User: The target is the Ivy family c-type lysozyme inhibitor from Methylobacterium fujisawaense, and the design is a 69-residue minibinder.

Target sequence: MRRLLHVVVTVAALAPLPAQPVEPLGAALTFPQLVAGNPAYRMAWDRLLAEIPATDQKATFMRSLAGPATPMHAVGGDGRLLMVGTLCEPRNCDANDVVVVMIPPTNRMYAVHRRRVDVPLHLRFLGHPDPAMRAILIGQAKLADRPQAAR

Starting design: MPNYSDEEFRKRSKELRKRIRKALKSLPKLKKSIKKTIEETMKEGSKTMPPKHYYLILQIILEFLLRQL

Co-folded model of the target and the binder:
């Protein structure tokens, strides 16, 4: 990226802004991709999965990391930078999904697995989140329910 | 998803770190704990992450910071 403060750059001559243009971040990292490429994150994910009863068949998509996934994004919360990703069961995203929060550079993760059992949405928290982290997980899950602009 | 070599990812990550540090200087009100986490991620991630994942995580961090400006 070059500064365009010289006379030969007439478009920017009246606005000597040092601001750098933001390149489109069209390449997206999903949570399954993060786990697939990094053994420390795979181990951390497996530790969360161990908290789920082996008989819970609704967690199969989480064990296989199968299904639609959102691009990961960062938020500030509880005085920390948090990386957030989501994943849902193929063809059943409204009734079975998971929100994952990880805290870089550590391998610490938290999640909320949401399952619709009949009418009520049933929540399972993973990684022993405290009340502040549980509120963050719920908030991110509710944002995932909203239609995106242009969706 | 870019298909750069590992060395190209490292070069581009070096540029992203410069942009991230510049953005941090422009955000005096951003909490110190968040700035510290970002610096730790840049330092430790270069050693512990595959180059592609490190690059993509730096992009996510930069996008977060630009939303704060």
């Amino acid at each position: 990226m070059r500064r365009l403060l010289h006379v030969v750059v007439t478009v920017a001559a009246l606005a000597p802004l040092p601001a750098q243009p933001v390149e489109p971040l069209g390449a997206a990292l999903t949570f399954p991709q993060l786990v697939a490429g990094n053994p420390a994150y795979r181990m951390a994910w497996d530790r969360l999965l161990a908290e789920i009863p082996a008989t819970d068949q609704k967690a199969t998509f989480m064990r296989s990391l199968a299904g639609p996934a959102t691009p990961m994004h960062a938020v500030g919360g509880d005085g920390r930078l948090l990386m957030v990703g989501t994943l849902c069961e193929p063809r059943n995203c409204d009734a079975n999904d998971v929100v994952v929060v990880m805290i870089p550079p550590t391998n610490r993760m938290y999640a909320v697995h949401r399952r619709r059992v009949d009418v009520p949405l049933h929540l399972r928290f993973l990684g022993h989140p405290d009340p502040a982290m549980r509120a963050i997980l719920i908030g991110q899950a509710k944002l995932a329910d909203r239609p995106q602009a242009a969706r | 998803m870019p298909n750069y070599s590992d060395e190209e990812f490292r070069k581009r990550s070096k540029e992203l770190r410069k942009r991230i540090r510049k953005a941090l200087k422009s955000l005096p009100k951003l909490k110190k704990s968040i700035k510290k986490t970002i610096e730790e991620t840049m330092k430790e991630g270069s050693k512990t992450m595959p180059p592609k994942h490190y690059y993509l995580i730096l992009q996510i961090i930069l996008e977060f910071l630009l939303r704060q400006l």

How does it sit?

Advisor: Every structure and binding change here is a computational prediction rather than a measurement. The binder's third helix lays Leu56, Ile57, Ile60, Ile61 and Phe64 across a largely hydrophobic target surface that includes Leu29, Ala74, Leu81 and Met83. Its second helix runs past the target's Gly79 to Leu81 and reaches a loop bearing Pro104 and Pro105. The starting design is our first incumbent, the best so far, and each step is made on the incumbent and compared with it.

User: What does changing the binder's glutamate 40 to tyrosine do?

Advisor: The design is predicted to bind more weakly. Tyr40 rests on the target's Pro105, as Glu40 does. The binder's Thr41 and Met49 gain contacts with that loop, but its Ile34 leaves the target's Leu81, so the bulky ring may shift the helix.

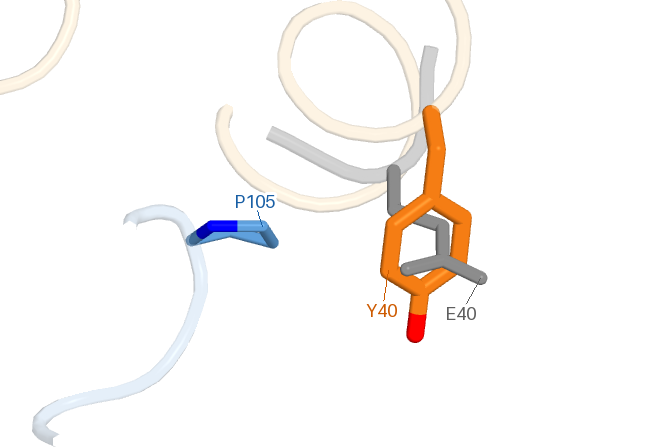
Glutamate 40 to tyrosine beside the target's Pro105, with the old side chain gray, the new one orange and target residues blue. Throughout, dashed lines are the polar contacts of just the one model drawn; a bond that most other predictions lack is treated as absent in the text.

User: And leucine 56 to methionine?

Advisor: It scores level with the incumbent, so Leu56 stays. Methionine keeps the contact with the target's Leu29 and extends to Ala27 and Ala28. Either hydrophobic side chain seems adequate.

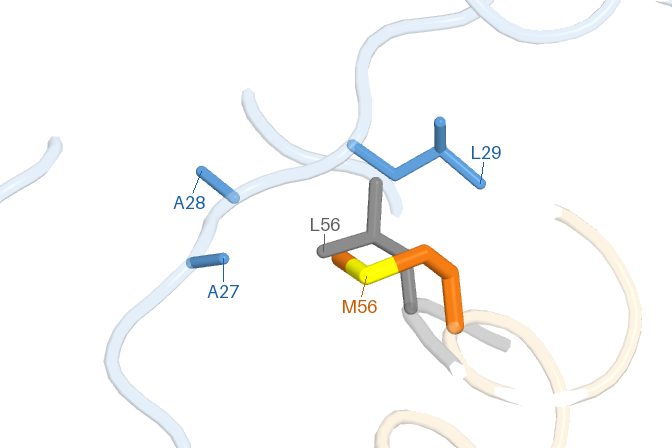
Leucine 56 to methionine, with the target's Ala27, Ala28 and Leu29.

User: Glutamate 7 to lysine, in the first helix?

Advisor: Predicted affinity hardly moves, and the change is dropped. Neither side chain steadily touches the target, probably why reversing the charge matters little.

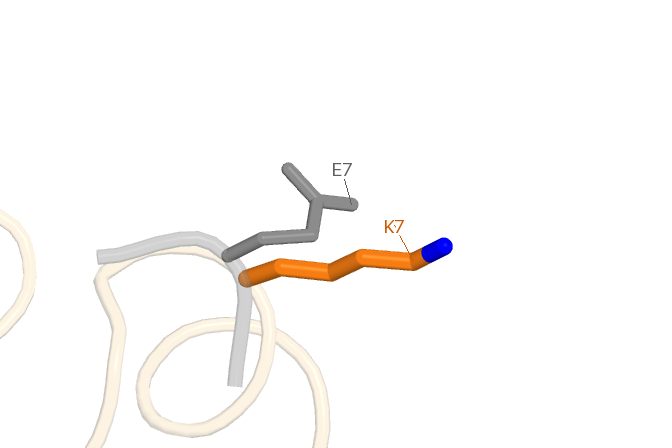
Glutamate 7 to lysine, with no target residue close enough to draw.

User: What about glutamate 40 to aspartate with threonine 41 to proline?

Advisor: The pair is expected to reduce affinity. Both positions lose the target's Pro104 and Pro105 loop, and the binder's Ile34 and Thr37 come off the target's Leu81. Aspartate has less reach and proline disrupts helices, so either could be responsible.

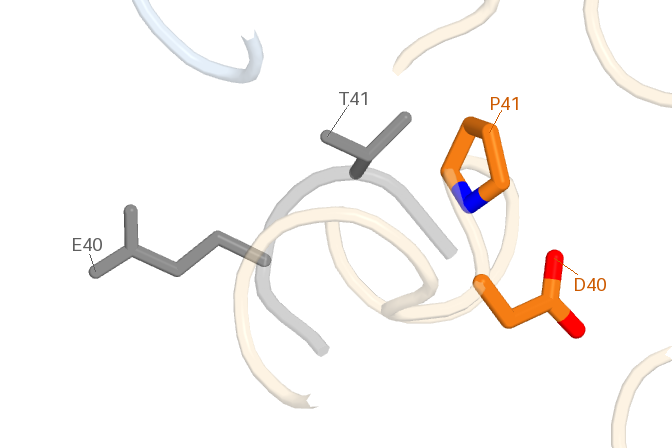
Glutamate 40 to aspartate and threonine 41 to proline, with the old binder laid onto the new pose and no target residue within drawing range.

User: Methionine 1 to isoleucine, plus threonine 37 to isoleucine?

Advisor: This scores far below the incumbent. Ile1 settles against the target's Leu29 and Gln33, which Met1 does not do firmly, while position 37 trades the target's Leu81 for Arg80. The binder's Glu40 also loses the target's Pro105. A disturbed second helix could outweigh contacts gained elsewhere, though neither change is isolated.

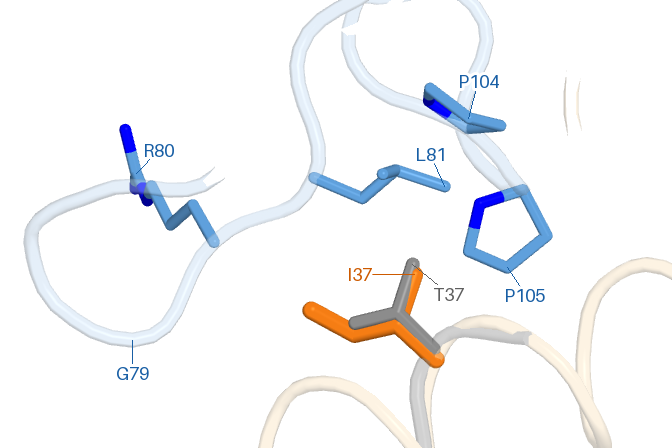
Threonine 37 to isoleucine, near the target's Arg80, Leu81, Pro104 and Pro105.

User: How do lysine 22 to histidine and glutamine 59 to aspartate fare?

Advisor: Weaker binding is predicted. Position 22 has no lasting target contact either way. Gln59 grazes the target's Leu25 and Ala27, whereas Asp59 does not, and the binder's Ile34 loses the target's Leu81. A short, charged side chain may suit this nonpolar neighborhood poorly.

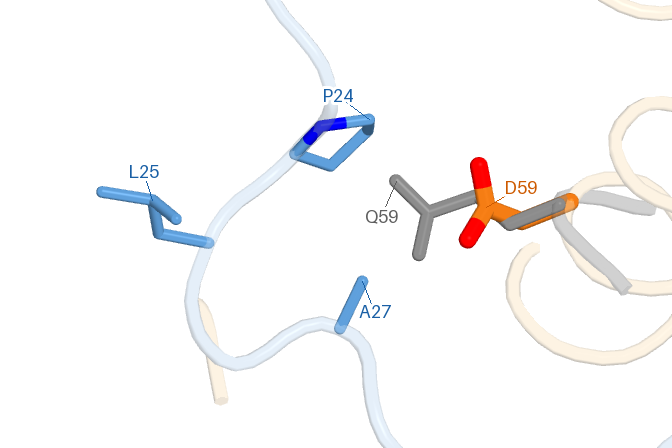
Glutamine 59 to aspartate, with the target's Pro24, Leu25 and Ala27.

User: Isoleucine 34 to leucine?

Advisor: It scores below the incumbent. Both isomers lie against the target's Arg80 and Leu81, but with leucine the binder's Glu40 loses the target's Pro105. Side-chain branching may influence how the whole helix sits.

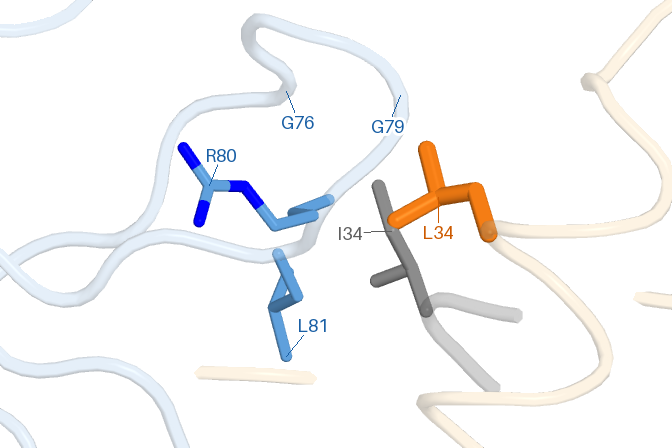
Isoleucine 34 to leucine, with the target's Gly76, Gly79, Arg80 and Leu81.

User: What happens with histidine 53 to phenylalanine and glutamate 63 to lysine?

Advisor: The design is predicted to bind more tightly and becomes the incumbent. Phe53 keeps histidine's contacts with the target's Leu34 and Gly37 and adds Leu29, a natural partner for a nonpolar ring. Lys63 lies on the target's Leu25, as Glu63 does. The target's Leu81 swaps the binder's Ile34 for Ile38, and its Met83 loses the binder's Ile60. The credit cannot be split between the changes.

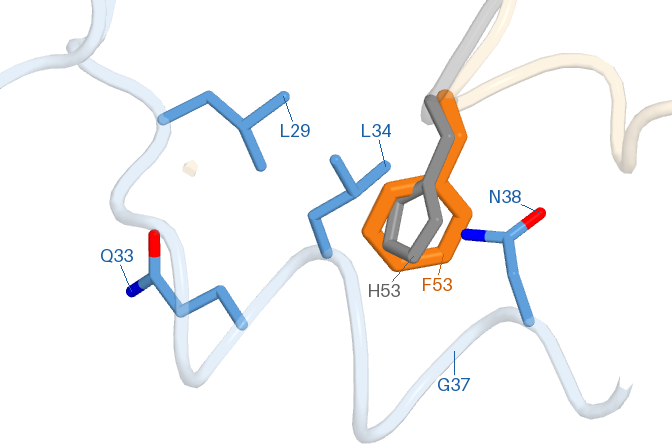
Histidine 53 to phenylalanine, with the target's Leu29, Gln33, Leu34, Gly37 and Asn38.

User: From there, methionine 1 to histidine with glutamine 59 to phenylalanine?

Advisor: They are expected to reduce affinity sharply. In the incumbent, Met1 touches the target's Gln33 and Gln59 its Leu25. His1 only brushes Leu25, and Phe59 finds no steady partner. The binder's Lys63 and Ile38 lose contacts too. Adding a hydrophobic ring apparently does not guarantee packing.

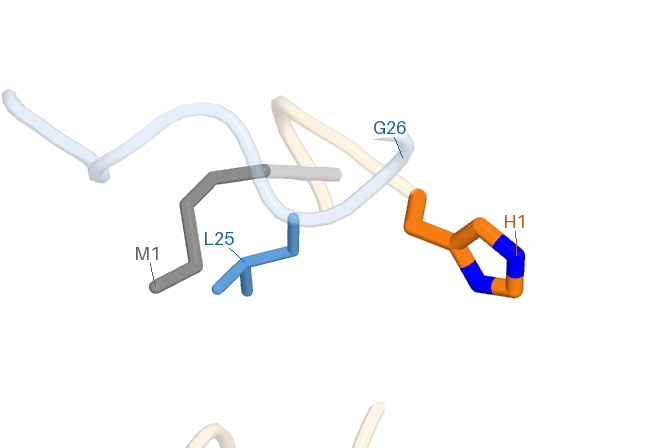
Methionine 1 to histidine near the target's Leu25 and Gly26, with the old binder laid onto the new pose.

User: Lysine 63 to arginine and phenylalanine 64 to leucine?

Advisor: Much weaker binding is predicted. Arg63 stays on the target's Leu25 and adds a hydrogen bond to the Gly26 backbone. But Phe64 spans the target's Ala74, Val75, Gly76 and Leu81, while Leu64 reaches only Ala74, and the binder's Ile34, Phe53 and Ile60 each lose some packing. Removing the broad ring is the likelier cause, though it is not tested alone.

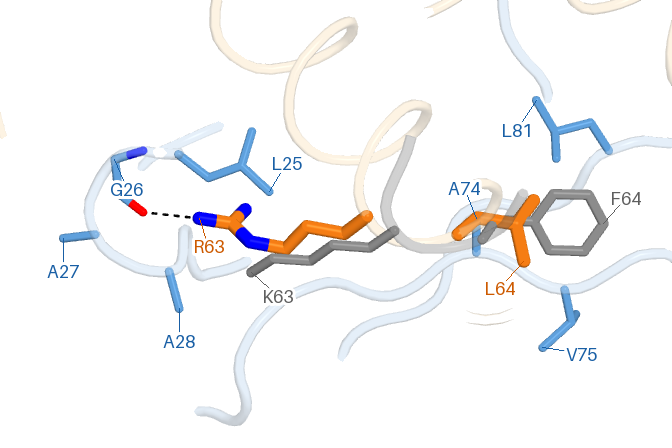
Lysine 63 to arginine and phenylalanine 64 to leucine, with target residues including Leu25, Gly26, Ala74, Val75 and Leu81.

User: How about glutamate 40 to methionine with leucine 62 to phenylalanine?

Advisor: That combination scores well below the incumbent. Met40 only skims the target's Pro105, and Phe62 gives up leucine's contact with the target's Leu25. The binder's Met1 and Ile38 also disengage. Losses on both helices may add up.

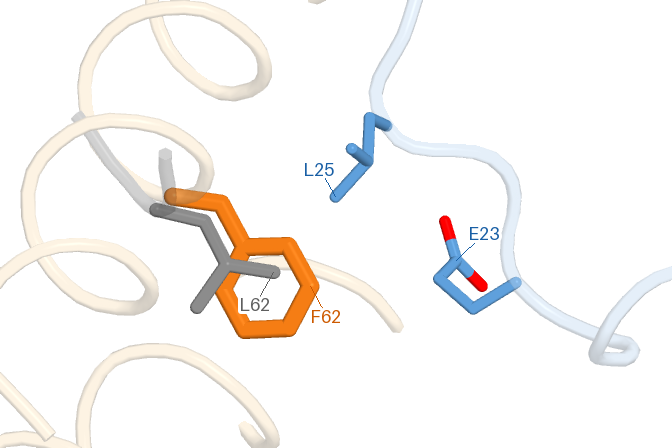
Leucine 62 to phenylalanine, with the target's Glu23 and Leu25.

User: Threonine 41 to asparagine?

Advisor: It is predicted to bind more weakly. Asn41 keeps threonine's packing on the target's Pro104 and adds a hydrogen bond to its backbone, but the binder's Met1 and Ile38 lose the target's Gln33 and Leu81, respectively. The new bond seemingly fails to repay the rearrangement.

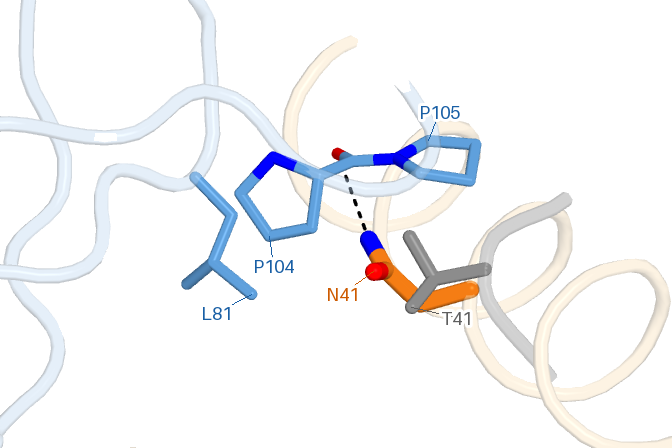
Threonine 41 to asparagine, with the target's Leu81, Pro104 and Pro105.

User: Methionine 1 to glycine, together with isoleucine 61 to methionine?

Advisor: These are expected to reduce affinity. Gly1, having no side chain, gives up the target's Gln33, while Met61 keeps isoleucine's contact with the target's Leu81. The binder's Arg19 and Ile34 actually gain packing, so the contacts do not clearly explain the drop.

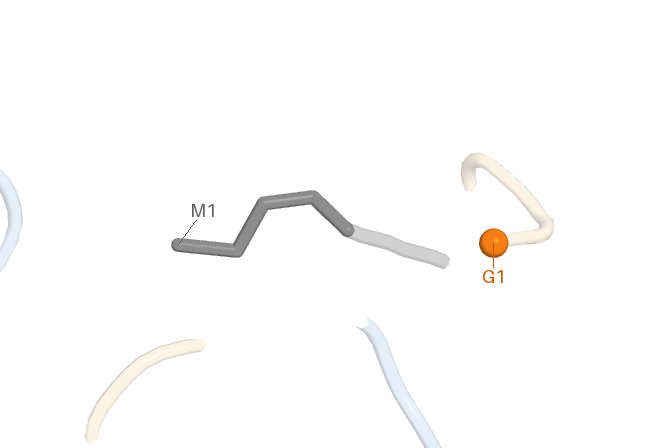
Methionine 1 to glycine, with the old binder laid onto the new pose and no target residue near enough to show.

User: What does threonine 37 to glutamine do?

Advisor: It is expected to enhance affinity, giving a new incumbent. Thr37 simply leans on the target's Leu81. Gln37 packs against Arg80 as well and hydrogen-bonds to the backbones of Leu81 and Pro104. The binder's Ile34 gains the target's Gly79, while its Ile38 leaves Leu81. Glutamine's length and amide probably let it bridge the target's strand and loop, which neither threonine nor isoleucine does through hydrogen bonds.

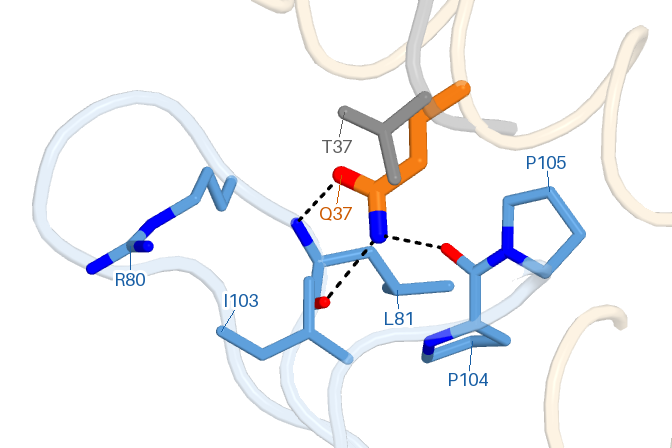
Threonine 37 to glutamine, with the target's Arg80, Leu81, Ile103, Pro104 and Pro105.

User: Arginine 19 to tyrosine?

Advisor: The score is about the same, and Arg19 stays. Arginine's hydrogen bond to the backbone of the target's Glu23 gives way to packing on the target's Leu17, perhaps an even trade.

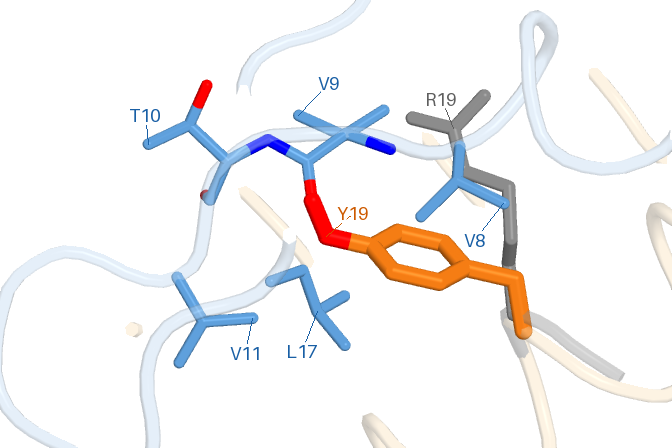
Arginine 19 to tyrosine near the target's Val8 to Val11 and Leu17, with the old binder laid onto the new pose.

User: Lysine 31 to arginine?

Advisor: Predicted binding is essentially unchanged, so the incumbent stands. Both positively charged side chains merely graze the target's Gly79 from a binder loop.

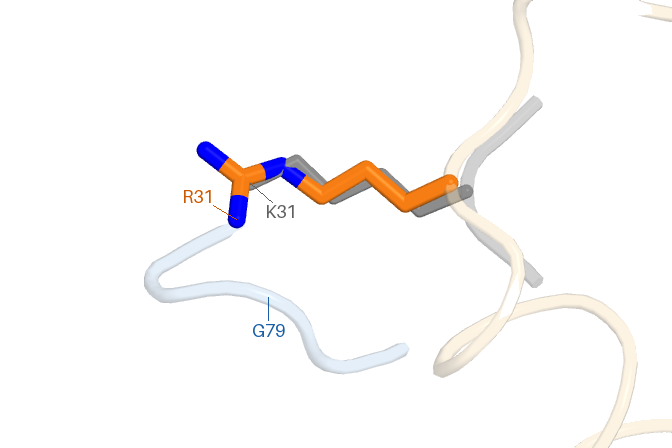
Lysine 31 to arginine, beside the target's Gly79.

User: And leucine 16 to asparagine with phenylalanine 53 to asparagine?

Advisor: The pair scores on a par with the incumbent and is not kept. Position 16 loses only faint contacts with the target's Glu23 and Leu25. Phe53 here covers the target's Leu29, Leu34, Gly37 and Asn38, whereas Asn53 packs on Asn38 and hydrogen-bonds to it and to the Leu34 backbone. The binder's Thr41, Pro50 and Ile57 gain contacts too. Polar bonds and neighboring packing may thus substitute for the ring.

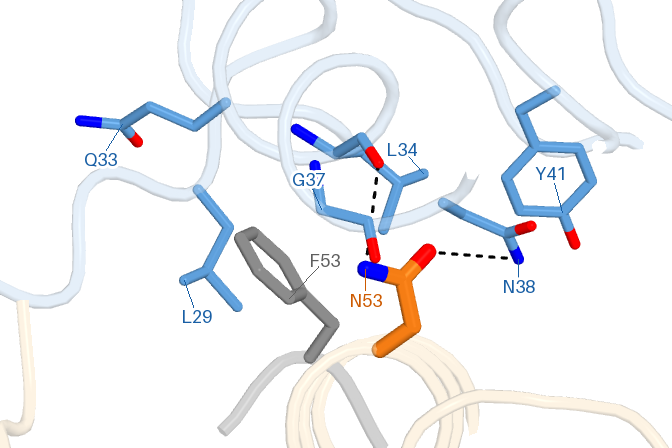
Phenylalanine 53 to asparagine, with target residues including Leu29, Leu34, Asn38 and Tyr41.

User: Glutamate 44 to alanine?

Advisor: Affinity is expected to hold steady, and Glu44 stays. Alanine nearly loses glutamate's contact with the target's Pro105, suggesting that this contact contributes little.

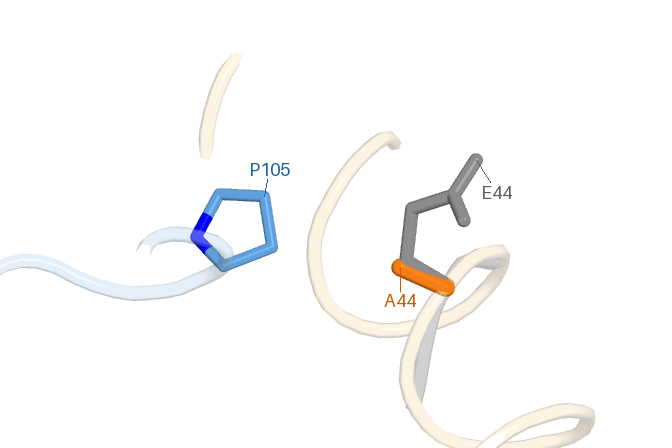
Glutamate 44 to alanine, beside the target's Pro105.

User: Which design is best overall?

Advisor: The one carrying threonine 37 to glutamine, histidine 53 to phenylalanine and glutamate 63 to lysine. It is predicted to bind far more tightly than the start, with a confidently modelled interface.

Final design: MPNYSDEEFRKRSKELRKRIRKALKSLPKLKKSIKKQIEETMKEGSKTMPPKFYYLILQIILKFLLRQL

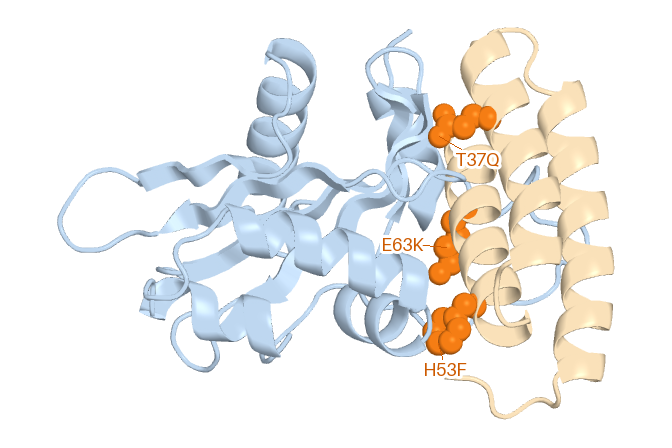
The whole final complex, with the target pale blue, the binder pale orange and the side chains that differ from the start as orange spheres.

User: So what does this target want from a binder?

Advisor: The predictions favor a hydrophobic face on the binder's third helix: Leu56, Ile57, Ile60 and Ile61 over the target's Leu29, Leu81 and Met83, and probably a broad ring at 64 across the target's Ala74 to Gly76. Binder position 53 does well as phenylalanine, introduced alongside Lys63, though a hydrogen-bonding asparagine also appears acceptable.

On the second helix, the clearest preference is glutamine at 37, long and polar enough to link the backbones of the target's Leu81 and Pro104. Around it, the predictions favor keeping the binder's Ile34, Glu40 and Thr41, while its positions 7, 19, 31 and 44 tolerate the changes tried.

They argue against proline in that helix, a smaller side chain at 64, aromatic rings at 59 or 62 and replacing the binder's Met1, although each warning rests on paired changes. They also disfavor gaining a local contact or hydrogen bond at the expense of packing elsewhere.